Side-chain swaps in a minibinder against a stress-response A/B barrel protein

A phenylalanine one residue from the end of the target chain marks this site, offering both an aromatic ring to pack against and a strand backbone to pair with. Beside it lies a helical surface where nonpolar side chains mix with two glutamates and an arginine. The target is a stress-response A/B barrel domain-containing protein from Actinomycetes, and the binder is a helical miniprotein of 84 residues. All interfaces are computer models, and all effects on binding are predicted from them rather than measured.

Target sequence: MEEVLIVQFMRFAFREESTEEQKAHALELIRRTAAVESVAHSTVGRLLGDPAEGYTHGYSFGLADLDALERYMYDPVHLAGDPEILPHYAKLHVGVAVTDDPDPDLAAKISAVYEGKLARYPDWERLMTAIPEVRFG

Starting binder: GKEISEEDMKEIRRRALAIFRAFKENGRDIDKLYARLDALAKEISEYSLDSLKELLAFLRQNGNKSIEEFVFRSQVFALIKAKE

Co-folded model of the target and the binder:
Amino acid sequence: MEEVLIVQFMRFAFREESTEEQKAHALELIRRTAAVESVAHSTVGRLLGDPAEGYTHGYSFGLADLDALERYMYDPVHLAGDPEILPHYAKLHVGVAVTDDPDPDLAAKISAVYEGKLARYPDWERLMTAIPEVRFG
Amino acid sequence: GKEISEEDMKEIRRRALAIFRAFKENGRDIDKLYARLDALAKEISEYSLDSLKELLAFLRQNGNKSIEEFVFRSQVFALIKAKE
């Protein structure tokens, strides 16, 4: 089993105006994105328990390292999926990442991957900015 | 290029935050958000490569909570790549 050094947690909720078919399709695409080769393990589904702050769904994924994060962010499945996923989000929480990597600069290096994707893919950046509520951390 | 001071970095951050607040308070006009951030990025593009790297590190340490903060950092990142 590949060692996982980074686990990222996400929470989201769909827009009220999205149809059940649109939500189901978006979930299928999220699951395909979560299954790309760079992701060691993932879970996508409903949030269980008290849905505080209005989130209804969650997504977690494990990555071996920073290189895996970069491959995940630029995977063609992920890039192709986001235009059909992100417009349906009312809320997105890019939660904390958990790591056993001792690199004191890892947080800055992770930020650089996100910043680089935003800089390289302005259409993706605009999709993210159009989500009514996005939180990090 | 120009060298950046800590006071310069604080002022740049303050200006970016004002742009973010206007975005949220005025109906989340995405085109206006980008026009204002592009103008600010053009002003800071005159700083040296080392100064821009210092600014990016400063921004990462002082703001991580919103997509708008990531958008601005991505513009600084792009300026750094253009000079490398």

Each mutant is built on and compared with the running best, initially the starting binder. Swaps are always in the binder, and residues numbered above 100 belong to the target.

Mutant 1 combines Arg28Val, Asn64Ile and Arg73Asn. Loop residue Arg28 hydrogen-bonds to the target backbone at Thr129 and Ile131 and rests on Pro132, Asn64 grazes Phe136, and Arg73 in helix 4 forms a salt bridge with Glu115. The combination is strongly disfavored by the calculation. No reliable binding geometry emerges. Removing both arginines' polar contacts is a plausible cause, but no single swap can be blamed.

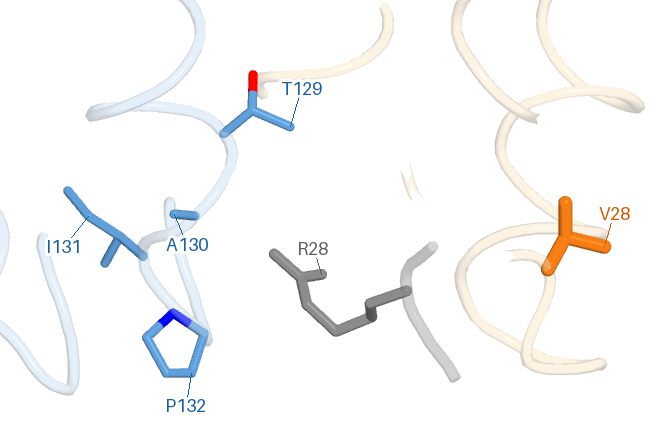
Arg28Val overlaid on the earlier design's pose, with the old side chain gray, the new one orange, and target Thr129, Ala130, Ile131 and Pro132 blue. These views use one predicted model apiece and draw its polar contacts as dashes; only those that persist from model to model count as bonds in the text.

Mutant 2 pairs Tyr34Phe with Phe70Met. Tyr34 in helix 2 hydrogen-bonds to target Glu125 and Thr129 and leans on Arg126, while Phe70 in helix 4 lies against Tyr114, Leu118 and Phe136. The pair is expected to reduce affinity sharply. The binder cannot be placed with confidence, so it is unclear whether the missing hydroxyl, the missing ring at position 70 or their combination is responsible.

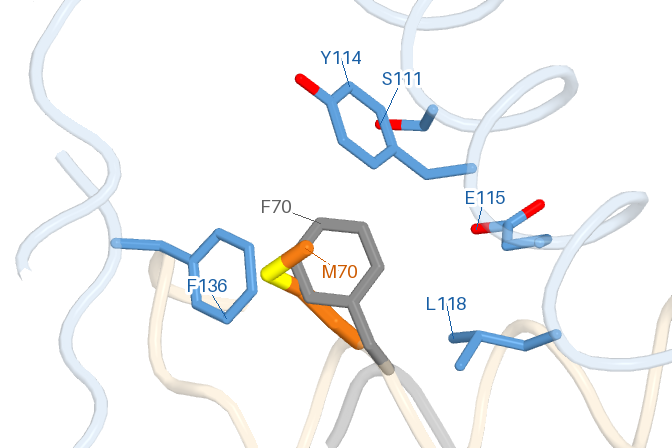
Phe70Met overlaid on the earlier design's pose, with target Ser111, Tyr114, Glu115, Leu118 and Phe136.

Mutant 3 carries Tyr34Asn and Lys65Pro. Tyr34 touches target Glu125, Arg126 and Thr129, and loop residue Lys65 pairs its backbone with that of Phe136. The swaps are predicted to stabilize the complex greatly, and this becomes the running best. Pro65 keeps the backbone bond and adds packing against Phe136. Asn34 still bonds to Glu125, although binder Ser74 stops doing so, and Phe70 now reaches Glu115. Proline may hold the loop in a shape suited to the target strand, but its effect is not isolated.

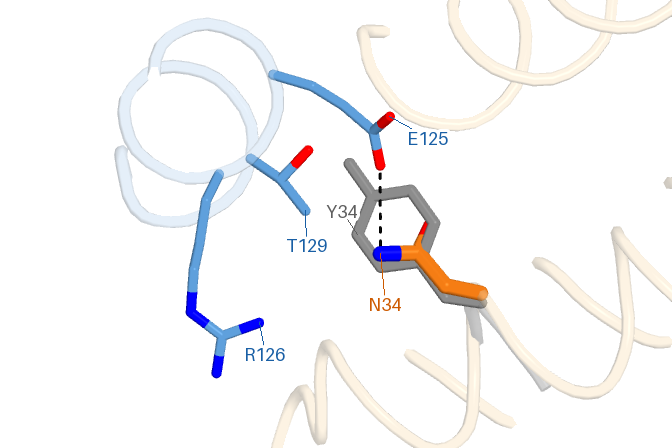
Tyr34Asn with target Glu125, Arg126 and Thr129.

Mutant 4 introduces Gln75Arg in helix 4, where the glutamine has no persistent contact with the target. The swap is expected to enhance affinity and is carried forward. Arg75 forms a salt bridge with target Glu125, while binder Asn34 gives up its hydrogen bond to that residue. A long, positive side chain probably suits this carboxylate better than a neutral amide does.

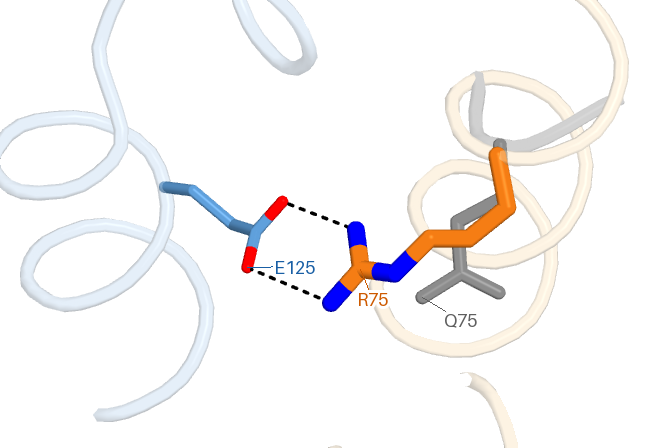
Gln75Arg with target Glu125.

Mutant 5 makes the swap Gly63Val at a loop position that only brushes target Phe136 and Gly137. Predicted affinity is essentially unchanged, and the glycine stays. Valine makes the same marginal contact, so its added bulk apparently finds nothing to fill.

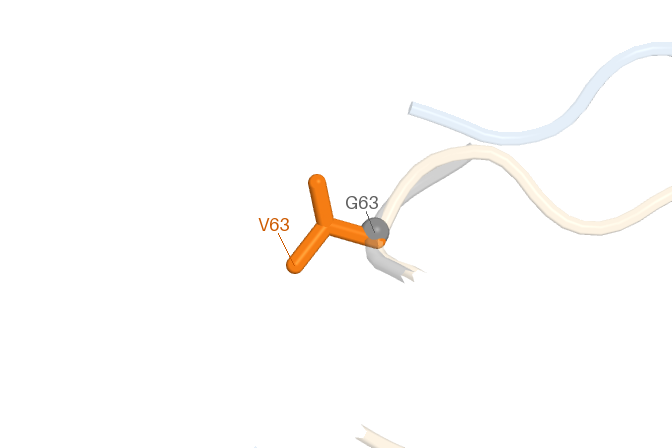
Gly63Val, with no target residue near enough to be drawn.

Mutant 6 combines Phe20Ile, Asn34Tyr and Phe70Met. Phe20 in helix 1 has no lasting target contact, Asn34 now only grazes Glu125, and Phe70 lies against Ser111, Tyr114, Glu115, Leu118 and Phe136. The calculation favors this mutant, which becomes the running best. The restored Tyr34 packs against Glu125 and Thr129, hydrogen-bonding to the former's backbone and to the latter. Ile20 stays off the interface, and Met70 packs only against Phe136. Binder Ile67 gains contact with Leu118 and a backbone bond to Val134, while Phe23 leaves Thr129. Flexible methionine may let helix 4 settle closer to the strand, though credit cannot be divided among the swaps.

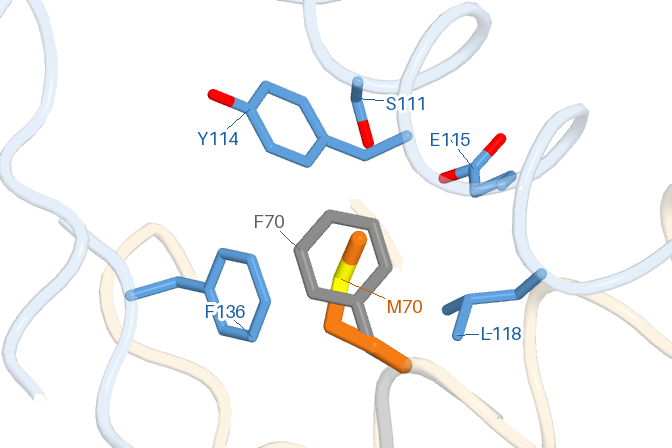
Phe70Met with target Ser111, Tyr114, Glu115, Leu118 and Phe136.

Mutant 7 carries Ile30Met in helix 2, where isoleucine sits against target Arg126, Thr129 and Ala130. The calculation shows no clear preference, so Ile30 is retained. Methionine covers the same residues, suggesting that another sizeable nonpolar side chain can serve here.

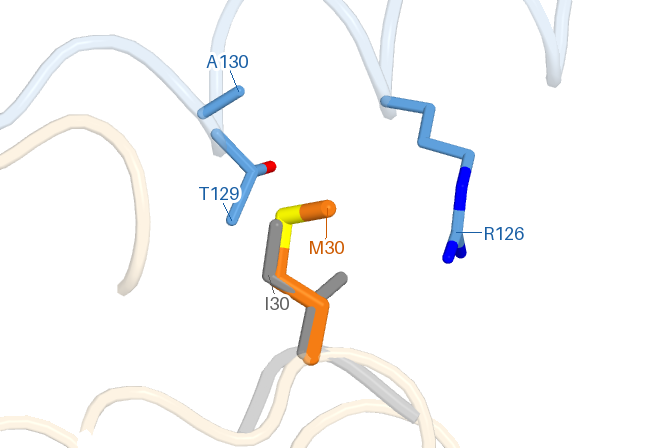
Ile30Met with target Arg126, Thr129 and Ala130.

Mutant 8 joins Tyr34Arg with Arg75Lys. Tyr34 bonds to target Thr129 and the Glu125 backbone, and Arg75 pairs with the Glu125 carboxylate. Little change in affinity is expected, and neither swap is kept. Lys75 scarcely reaches Glu125, but Arg34 takes over the salt bridge and bonds to the Pro122 backbone, at the price of lying against the positive Arg126. Binder Phe23 returns to Thr129. These gains and losses may cancel.

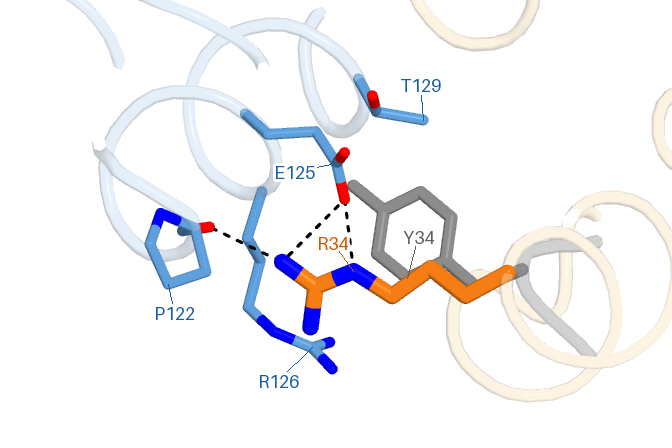
Tyr34Arg with target Pro122, Glu125, Arg126 and Thr129.

Mutant 9 has Tyr34Phe alone, removing the hydroxyl that bonds to target Thr129 and the Glu125 backbone. The complex is predicted to be about as stable as before, and the running best stands. Phe34 packs against Glu125, Arg126 and Thr129, while binder Ile30 loses touch with Arg126. The hydroxyl therefore seems dispensable. Phe34 and Met70 also occur together in mutant 2, so their effect evidently depends on the rest of the binder.

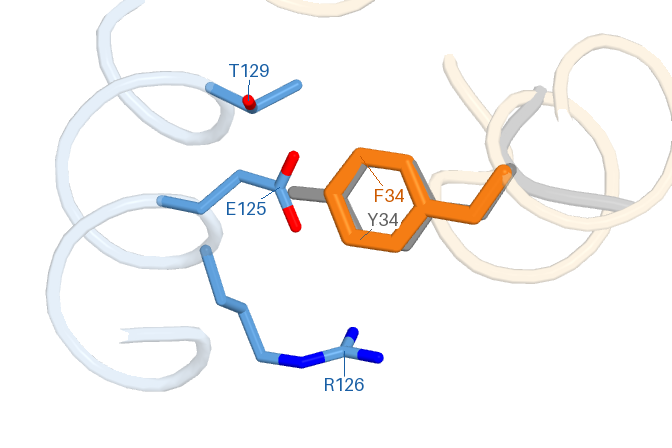
Tyr34Phe with target Glu125, Arg126 and Thr129.

Mutant 10 places Arg60His in helix 3, where arginine forms a salt bridge with target Glu115. The swap is neither favored nor disfavored by the calculation and is set aside. His60 hydrogen-bonds to Glu115 and packs against it and Ala108, which may make up for the lost charge pair.

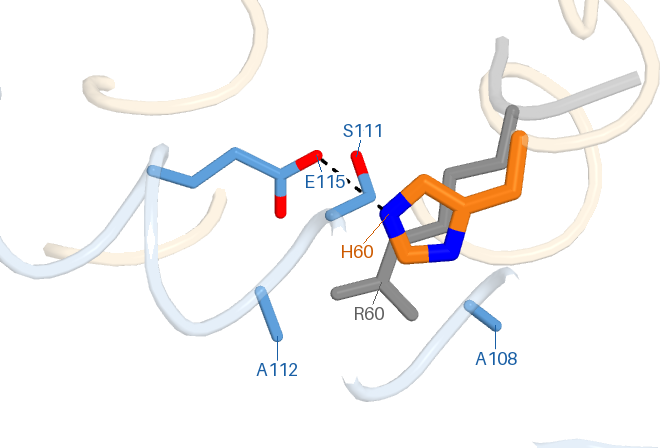
Arg60His with target Ala108, Ser111, Ala112 and Glu115.

Mutant 11 combines Ile67Tyr and Met70Leu in helix 4. Ile67 nestles among target Leu118, Met128, Thr129, Val134 and Phe136, and Met70 touches Phe136. Together the swaps are predicted to destabilize the complex, and they are dropped. Both new side chains keep those packing partners, and Tyr67 adds hydrogen bonds to Thr129 and the Glu125 backbone. However, the backbone bond to Val134 disappears, and binder Pro65 loses both its bond and its packing with Phe136. The bulky tyrosine may push the binder off the strand, although leucine could contribute.

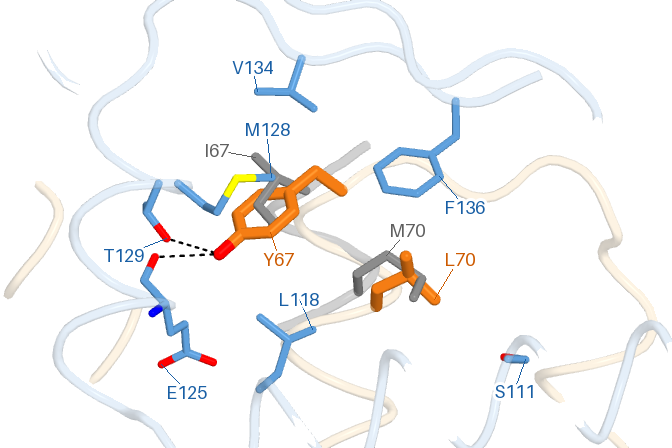
Ile67Tyr and Met70Leu with target Ser111, Leu118, Glu125, Met128, Thr129, Val134 and Phe136.

Mutant 12 carries Asn64Thr in the loop, where asparagine makes backbone-mediated hydrogen bonds with target Arg135 and Gly137. Expected affinity stays about level, and Asn64 remains. Thr64 trades those bonds for packing against Gly137. Hydrogen bonds at a chain end, where water probably competes, may be worth little.

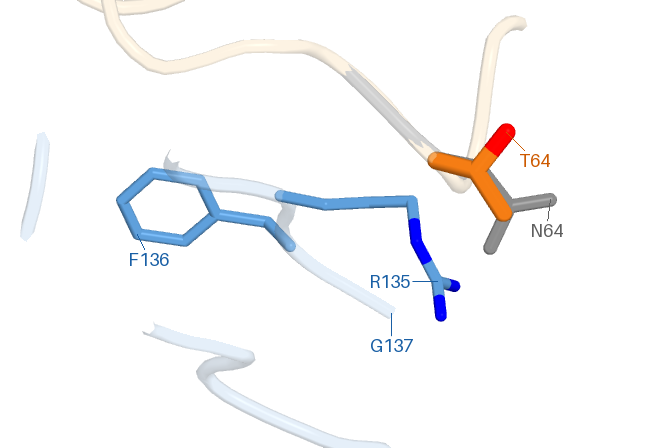
Asn64Thr with target Arg135, Phe136 and Gly137.

Mutant 13 pairs Ile30Val with Arg60Pro. Ile30 covers target Arg126, Thr129 and Ala130, and Arg60 bridges to Glu115. The calculation strongly disfavors the pair. Val30 reaches only Thr129, Pro60 makes no sustained contact, and binder Ser74 leaves Ala119. A salt bridge from Arg73 to Glu115 and packing of Tyr34 against Arg126 appear but do not compensate. Proline may distort helix 3, and valine may be too short for its patch, but the two effects cannot be separated.

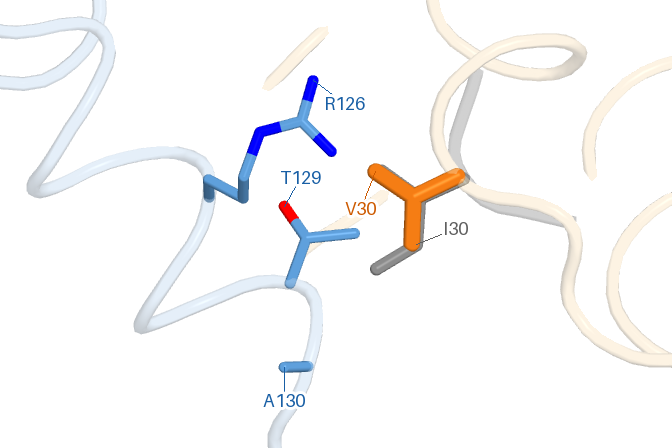
Ile30Val with target Arg126, Thr129 and Ala130.

Mutant 14 introduces Ser66Asn at a loop position that skims target Val134, Arg135 and Phe136. No appreciable effect on affinity is predicted, so serine is kept. Asparagine touches the same residues just as lightly, suggesting that this side chain contributes little.

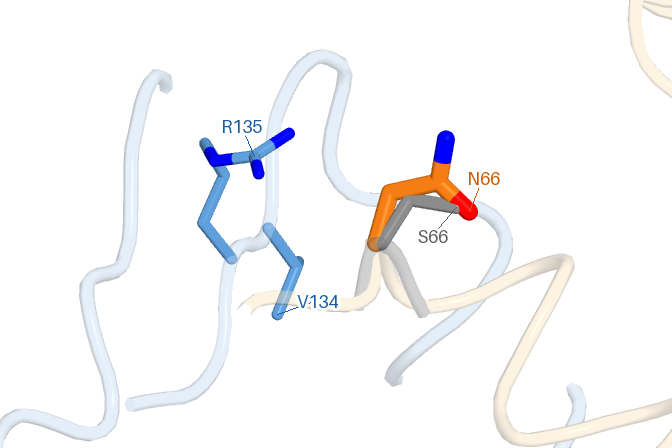
Ser66Asn with target Val134 and Arg135.

Mutant 15 carries Tyr34Glu, replacing the ring that packs and hydrogen-bonds at target Glu125 and Thr129. Computed stability is much the same, leaving the running best in place. Glu34 forms a salt bridge with Arg126 but sits near the negative Glu125, and binder Phe23 regains Thr129. With opposite target charges side by side, either charge at position 34 probably meets both attraction and repulsion.

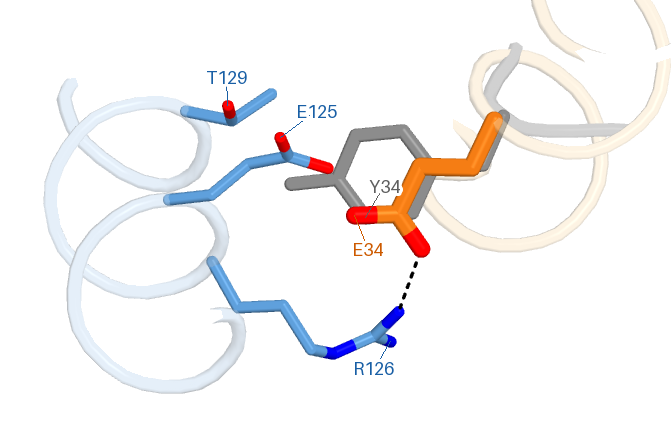
Tyr34Glu with target Glu125, Arg126 and Thr129.

Mutant 16 combines Leu33His, Leu56Asn and Arg73Asn. Leu33 in helix 2 and Leu56 in helix 3 lightly touch target Thr129 and Glu115, respectively, and Arg73 lies against Glu115. These swaps are expected to reduce affinity greatly. Asn73 still meets Glu115, but His33 and Asn56 have no stable target contact, and binder Arg28 loses its bonds to the backbone of Thr129, Ile131 and Pro132. New contacts from Phe23 and Lys24 to Thr129, and from Tyr34 to Arg126, do not offset this. Polar replacements for the leucines may disturb the binder's own packing, though a role for Arg73Asn cannot be excluded.

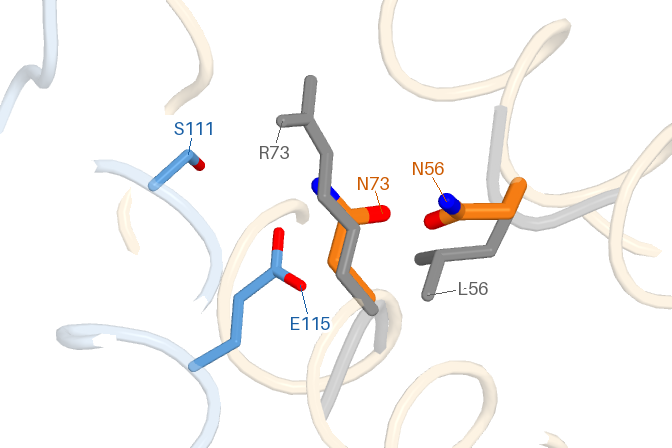
Arg73Asn and Leu56Asn with target Ser111 and Glu115.

Mutant 17 makes the swap Gly63Glu, at the fringe of target Phe136 and Gly137. It is neutral in the calculation and is not adopted. Like valine, glutamate hardly engages either residue, consistent with a position at the edge of the interface.

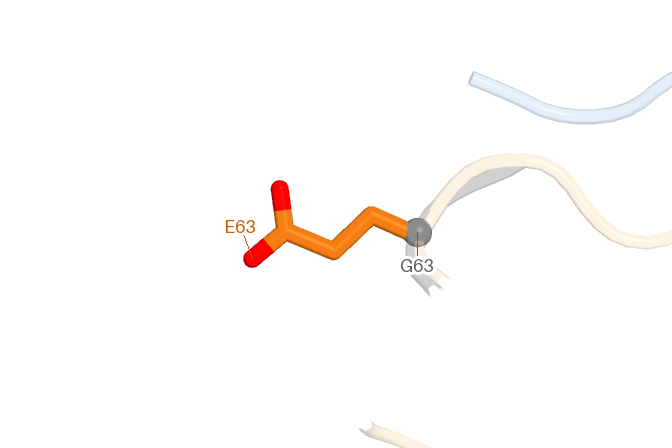
Gly63Glu, with no target residue near enough to be drawn.

The best design overall is mutant 6, which differs from the start by Phe20Ile, Lys65Pro, Phe70Met and Gln75Arg. Its interface is modelled with confidence, and the calculation strongly favors it over the starting binder.

Final binder: GKEISEEDMKEIRRRALAIIRAFKENGRDIDKLYARLDALAKEISEYSLDSLKELLAFLRQNGNPSIEEMVFRSRVFALIKAKE

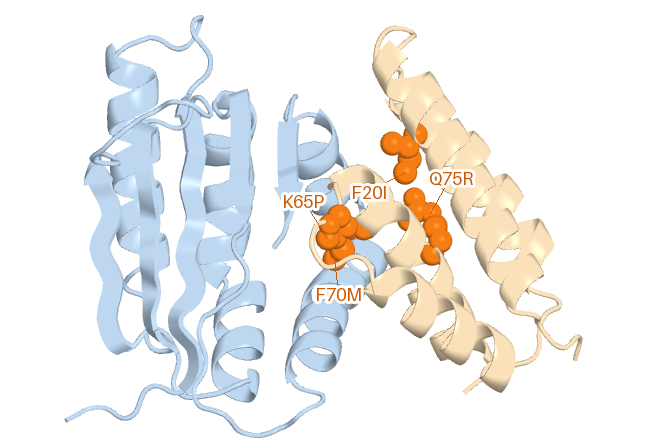
The whole final complex, with the target pale blue, the binder pale orange and side chains that differ from the start as orange spheres.

The predictions favor a binder that pairs its backbone with the target's terminal strand and covers the nonpolar patch beside it. Binder Pro65 and Ile67 make the backbone bonds to Phe136 and Val134, with the branched aliphatic side chain at 67 filling the patch and Met70 flanking Phe136. On the target helices, the preferred arrangement has a long cation at 75 for Glu125, the only gain traced to a single swap, and a cation or hydrogen-bond donor at 60 for Glu115. A sizeable nonpolar residue at 30 and the backbone-binding Arg28 cover the region around target Thr129. Binder Asp31, Val71, Ser74 and Phe77 also make contact, but their alternatives are untested.

Position 34 accepts aromatic or charged residues in the final background, and positions 63, 64 and 66 tolerate the swaps tried without predicted gain. The features to avoid are inferred from combined swaps and are therefore less certain: a bulky ring at 67, proline within helix 3, a shorter side chain at 30, polar replacements for Leu33 and Leu56, and removal of Arg28 or Arg73.